Substitutions in a minibinder against a BppU N-terminal domain-containing protein

The target is a BppU N-terminal domain-containing protein from Pseudomonadota, possibly a single domain of it. The site consists of an exposed strand, the loop that follows it, the target's first few residues and a neighboring hydrophobic patch.

Target sequence: MPAAKLKLKIEQGTTFRQSLDWKSNGEPVNLTGYTARMQMRNPIDSPIIIHELTTENGGITFSDVLTGKIELFITADNTSAFIFDSCVYDLEMVAPNTDVIRLLEGEITLSKEVTR

Starting binder, 72 residues: SEEERDAINAYLNSEEFTEEDEAKLDAIIAELGGQLFIVTDQDGNVQRIVSPFDYEALRAAMEAAMGVELPD

Predicted starting complex, target first:
Amino acid sequence: MPAAKLKLKIEQGTTFRQSLDWKSNGEPVNLTGYTARMQMRNPIDSPIIIHELTTENGGITFSDVLTGKIELFITADNTSAFIFDSCVYDLEMVAPNTDVIRLLEGEITLSKEVTR
Amino acid sequence: SEEERDAINAYLNSEEFTEEDEAKLDAIIAELGGQLFIVTDQDGNVQRIVSPFDYEALRAAMEAAMGVELPD
């Protein structure tokens, strides 16, 4: 199953939040037992991770586990340190049965601060 | 195809797509298989994206159920 494509935008120096409701085959997904991670890279084959969001580090949380509600979060301190113009990302889930699922992929653009 | 994906996603985020159409979309995806995401940013802007197994089948089912003809 191919990942869905979604372009994201980060405002440098601000908190980044993105809400995502996941439905599979017409039904909200029960996230019980899921974990998630999302890596940012530039270019796609770079050995360097610009930033990683996980369910373990607080960058990804499940705001409503029973109805497939996923929240992405990056602190203002982290976004202020970003220096890319654009990067690529994908969001990967691990199901309770250990299946690995790529949900989303795309480009992230950074809107840089002018006034400092 | 990429063109069909773009046409479908443009329609899902247009003013022509209604809340009644959302229930129809859920039913179509339940039959054909696939994923739907409802994405809300910090400003409250909402967009919908789909990841079906077959974009051509999804397009045809949407056009029939919603009475529209999507551009190429």

All structures and effects on binding described here are computed, not measured. Binder residues 34 to 40 pair with the backbone of target residues S19 to N25. Each mutant is compared with the parent sequence, meaning the best design so far.

1. Binder I38 pairs with the backbone of target D21 and rests against that residue. How does I to N at position 38 alter the interaction? It is predicted to be essentially unaltered, so the parent sequence stays. N38 keeps both contacts, probably because backbone pairing does not require a hydrophobic side chain.

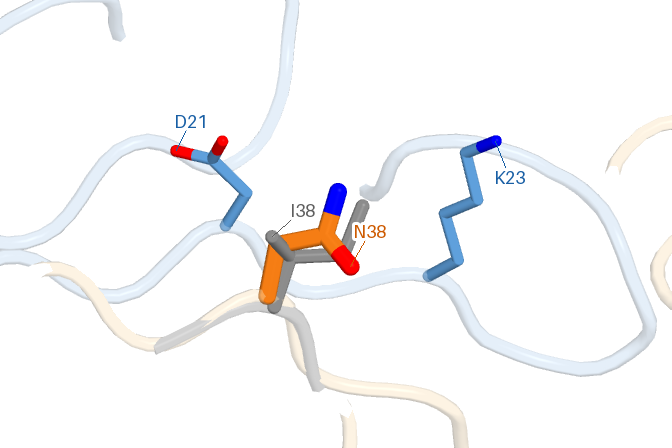
I to N at position 38 near target D21 and K23, with the old side chain gray, the new one orange and target residues blue. In every panel, a dashed line is a polar contact in that particular model; the discussion ignores those that don't recur across predictions.

2. Binder A30 grazes target N25 and G26, while S51 hydrogen-bonds to the backbone of target P2 and touches A4. Could A to R at position 30 with S to A at position 51 boost affinity? Yes, predicted binding improves, and both are carried forward. R30 forms a salt bridge with target E27, A51 sits against target P2 and A4, and binder F53 also reaches P2. Either the charge pair or the nonpolar fit could be responsible.

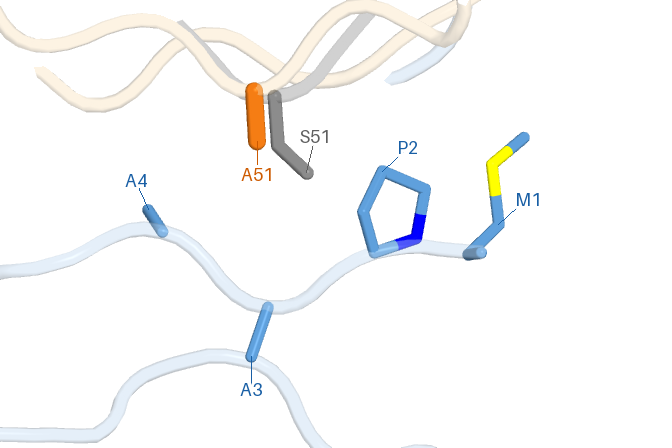
S to A at position 51 near target M1, P2, A3 and A4.

3. Binder D41 only brushes target R17 and Q18. How does D to N at position 41 change binding? It leaves modelled binding about as is and is not kept. N41 is equally peripheral, suggesting that the negative charge contributes little.

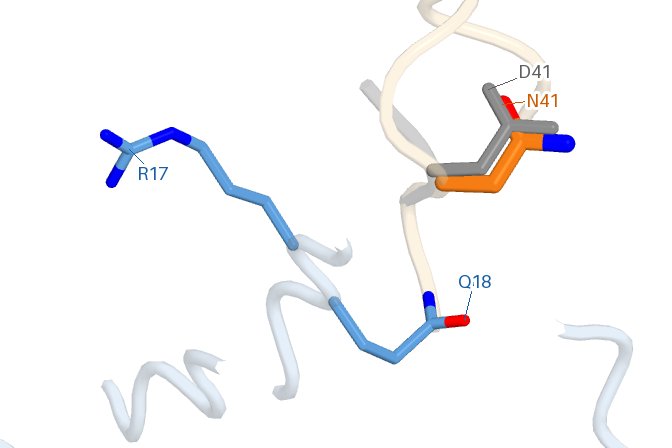
D to N at position 41 near target R17 and Q18.

4. Binder G34 hydrogen-bonds through its backbone to target N25, while Q35 touches target M1 and S24 and hydrogen-bonds to W22 and S24. What do G to Y at position 34 and Q to W at position 35 do to the interaction? The predicted interaction is diminished, and both are dropped. Y34 retains only the backbone-to-backbone bond. W35 spreads over target M1, W22, S24, I101 and L103 but loses the glutamine's hydrogen bonds. The added bulk may not repay the lost polar contacts.

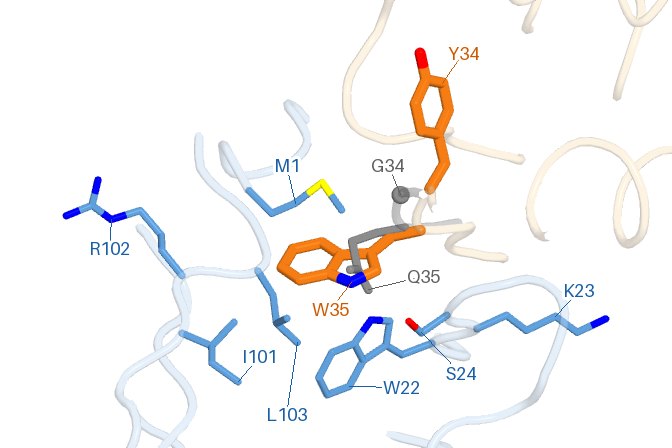
G to Y at position 34 and Q to W at position 35 near target M1, W22, S24, I101 and L103.

5. Binder I29 leans on target N25, which binder G33 scarcely reaches. Could I to T at position 29 with G to E at position 33 strengthen binding? No, binding is expected to fall, so the parent sequence stays. T29 hydrogen-bonds to the backbone of target G26 and E33 meets target N25, but binder G34 and Q42 lose hydrogen bonds to target N25 and T15, respectively. Either substitution might shift the loop leading into the binder's strand.

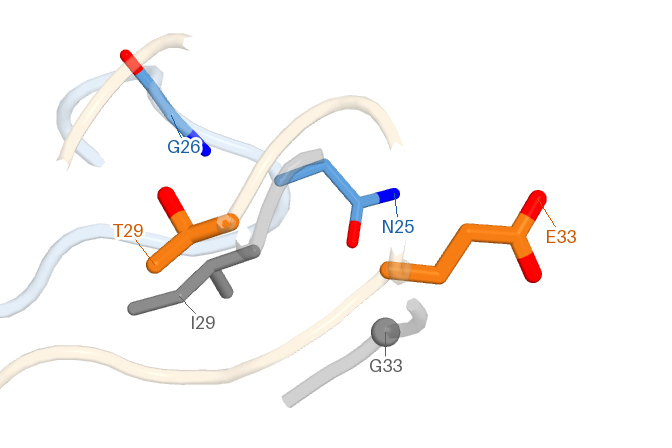
I to T at position 29 and G to E at position 33 near target N25 and G26.

6. Binder P52, in a loop, makes only glancing contact with target P2. How does P to A at position 52 affect binding? It boosts predicted binding and joins the parent sequence. A52 merely skims target M1 and P2, so contacts do not explain the gain. Removing the proline ring may let the loop settle more comfortably.

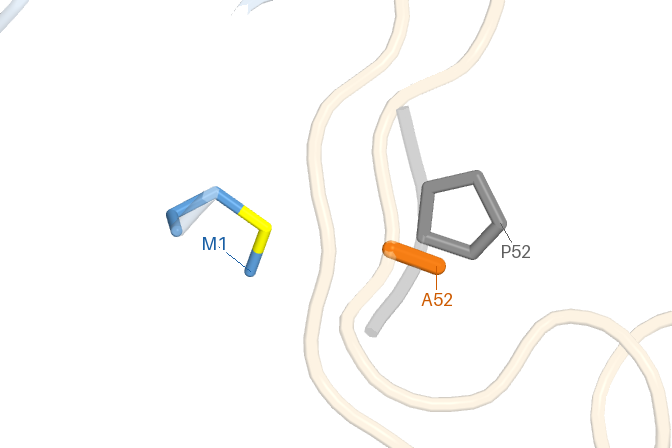
P to A at position 52 near target M1.

7. Binder D26 forms a salt bridge with target K23, and I38 pairs with target D21. How do D to E at position 26 and I to Y at position 38 alter the interaction? The computed interaction is greatly diminished, and neither is kept. The salt bridge and pairing persist, and Y38 lies against target D21 and K23. However, binder L36 no longer packs against K23, and binder Q42 and I49 lose contacts with target R17 and A4, respectively. The ring, the longer acid or both may crowd the space around K23.

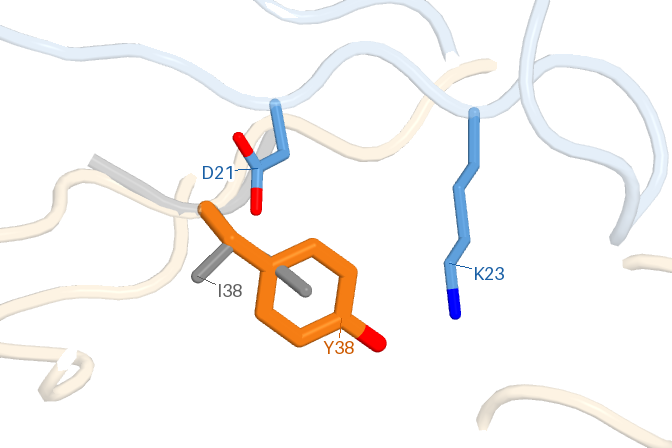
I to Y at position 38 near target D21 and K23.

8. Binder V39 touches target L6, Q18 and L20, whereas M62, in the binder's third helix, has no steady target contact. Could V to L at position 39 with M to I at position 62 raise affinity? Yes, predicted binding rises, and both are carried forward. L39 touches target L6 and L20 but no longer Q18, and I62 remains off the interface. The contacts offer no clear explanation.

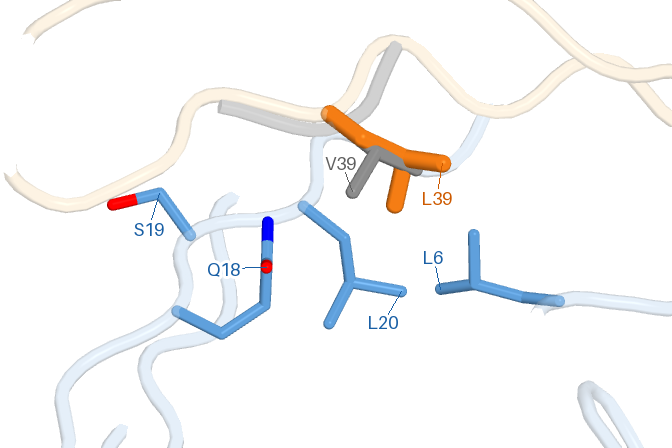
V to L at position 39 near target L6, Q18, S19 and L20.

9. Binder G33 grazes target M1 and N25, and I38 pairs with target D21. How do G to L at position 33 and I to N at position 38 change binding? They erode modelled binding and are discarded. N38 keeps the pairing and L33 presses on target N25, while binder G34 and R30 lose hydrogen bonds to target N25 and G26, respectively. Since N38 alone is neutral in mutant 1, L33 is the likelier cause.

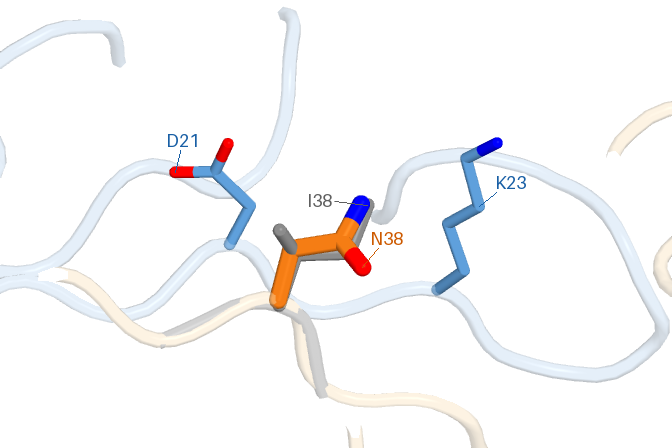
I to N at position 38 near target D21 and K23.

10. Binder R30 forms a salt bridge with target E27 and hydrogen-bonds to the backbone of G26. What does R to A at position 30 do to the interaction? The prediction is about unchanged, and the parent sequence keeps R30. A30 loses both bonds and hardly reaches target N25 and G26. The salt bridge thus seems dispensable, which points to A51 as the likelier source of the gain in mutant 2.

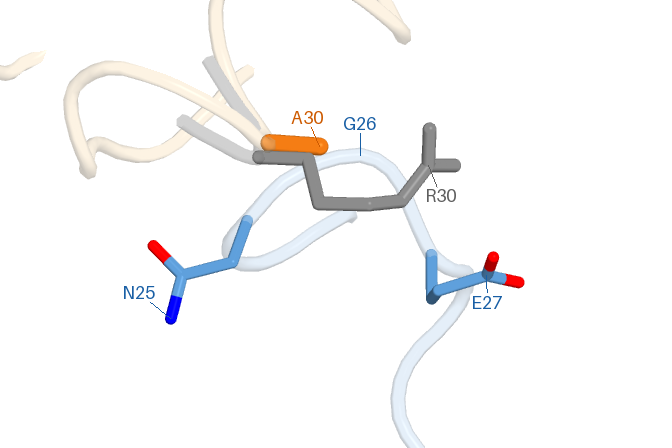
R to A at position 30 near target N25, G26 and E27.

11. Binder G34 hydrogen-bonds to target N25, and F53 covers target M1 and P2. Could G to Y at position 34 with F to M at position 53 boost affinity? No, predicted binding drops, and neither is retained. M53 keeps the phenylalanine's partners. Y34 reaches target M1 but again holds N25 only by backbone pairing. Both mutants containing Y34 fare worse, suggesting that this loop suits glycine, although neither isolates the substitution.

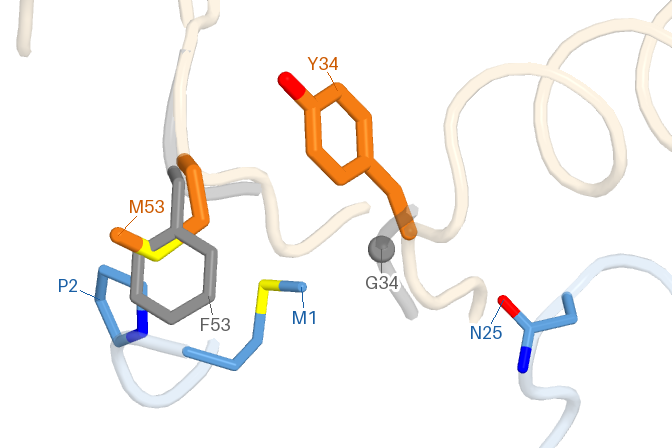
G to Y at position 34 and F to M at position 53 near target M1, P2 and N25.

12. Binder F37 nestles among target A4, L20, W22, L103 and L104, and I38 pairs with target D21. How do F to Y at position 37 and I to R at position 38 affect binding? Computed binding stays about level, so the parent sequence stands. Y37 fills the same patch, presumably because the aromatic ring is preserved. R38 keeps the pairing and lies against D21 without forming a salt bridge.

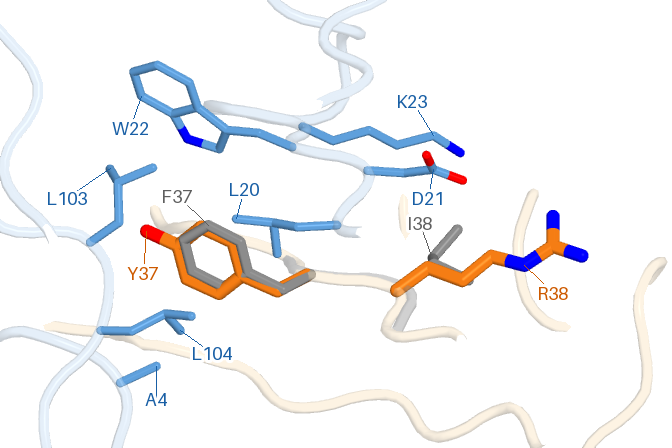
F to Y at position 37 and I to R at position 38 near target A4, L20, D21, W22, L103 and L104.

13. Binder G33 brushes target M1 and N25, and F37 occupies the hydrophobic patch around target W22. How do G to L at position 33 and F to Y at position 37 alter the interaction? It is predicted to weaken, and both are dropped. Y37 keeps the ring's contacts, L33 meets target N25, and binder R30 again loses its hydrogen bond to target G26. With Y37 tolerated in mutant 12, replacing the flexible glycine is the more plausible cost.

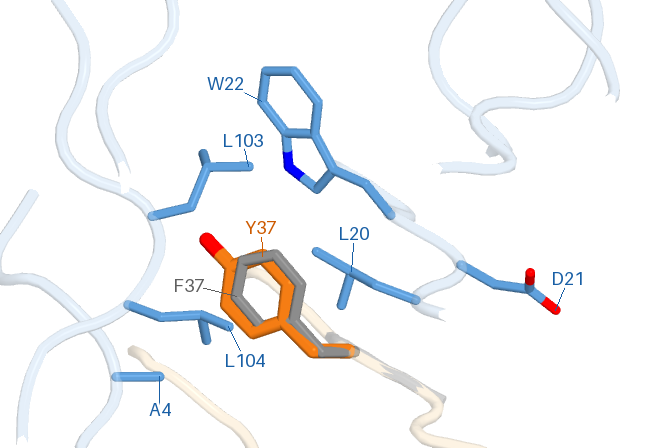
F to Y at position 37 near target A4, L20, W22, L103 and L104.

14. Binder R30 bonds to target G26 and E27, and I38 pairs with target D21. Could R to M at position 30 with I to L at position 38 tighten binding? No, binding is expected to stay level, and neither is adopted. M30 rests on target E27, while L38 keeps the pairing and touches D21. This fits a salt bridge that matters little and a strand position that works mainly through its backbone.

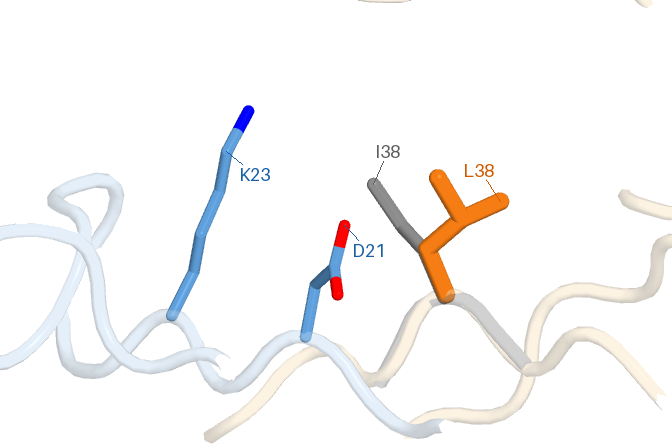
I to L at position 38 near target D21 and K23.

15. Binder I49, in the second strand, contacts target A4 and L6, and F53 covers target M1 and P2. How do I to A at position 49 and F to P at position 53 change binding? They leave predicted binding much as is and are not kept. A49 retains only target L6, and P53 only target M1. Binder T40 and Q42 lose hydrogen bonds, but L39 reaches target L8 and binder Q47 engages target L6 and K7, which may compensate.

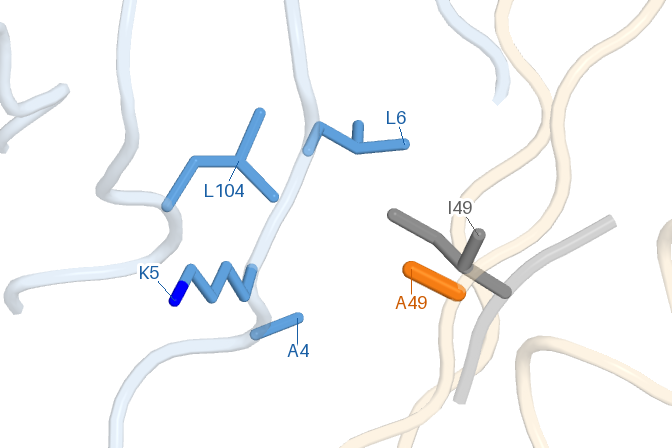
I to A at position 49 near target A4, K5, L6 and L104.

16. Binder I49 lies against target A4 and L6. What does I to V at position 49 do to the interaction? The modelled interaction is about the same, so I49 stays. V49 keeps only target A4, while binder L39 gains target Q18 and binder A51 gains target M1. Small adjustments nearby seem to accommodate the shorter side chain.

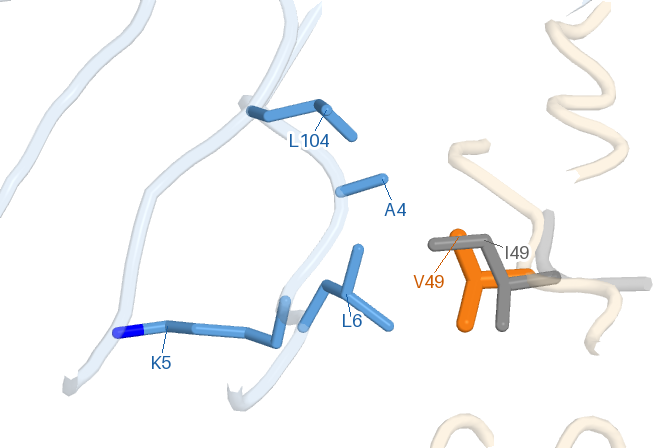
I to V at position 49 near target A4, K5, L6 and L104.

17. Binder L39 touches target L6 and L20, and I49 touches target A4 and L6. Could L to V at position 39 with I to V at position 49 boost affinity? No, predicted binding stays level, and the parent sequence stands. V39 contacts target L6, Q18 and L20, while V49 only skims the target. Since valine serves about as well at position 39, the gain in mutant 8 cannot confidently be assigned to leucine.

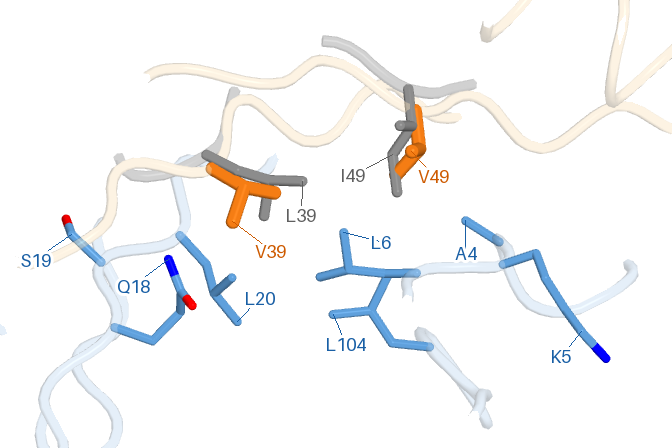
L to V at position 39 and I to V at position 49 near target A4, L6, Q18 and L20.

The best design carries R30, L39, A51, A52 and I62. Its predicted binding is far better than that of the starting binder, and its interface is modelled with confidence.

Final sequence: SEEERDAINAYLNSEEFTEEDEAKLDAIIRELGGQLFILTDQDGNVQRIVAAFDYEALRAAIEAAMGVELPD

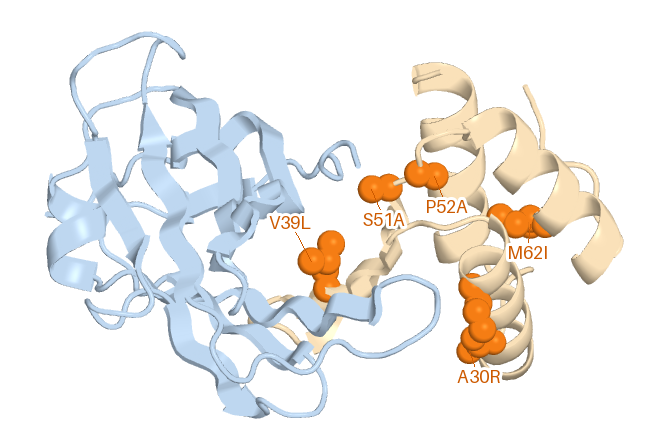
The final complex, with the target pale blue, the binder pale orange and side chains that differ from the start as orange spheres.

The predictions favor a binder that pairs its backbone at positions 34, 36, 38 and 40 with target N25, K23, D21 and S19. They suggest an aromatic ring, F or Y, at position 37 for the patch around target W22, and L or V at position 39 against target L6 and L20. The best design also places Q35 against target W22, Q42 against the backbone of target T15 and R17, and D26 and L36 against target K23, though none is tested alone. Near the target's N terminus, alanine is favored at binder position 52 and probably at 51.

Binder positions 30 and 49 tolerate several side chains, 41 accepts D or N, and 38 accepts I, N, R or L. The predictions argue for keeping glycine at positions 33 and 34 beside target N25, although larger residues there are tried only alongside other substitutions. Most strongly, they argue against combining E26 with Y38 beside target K23.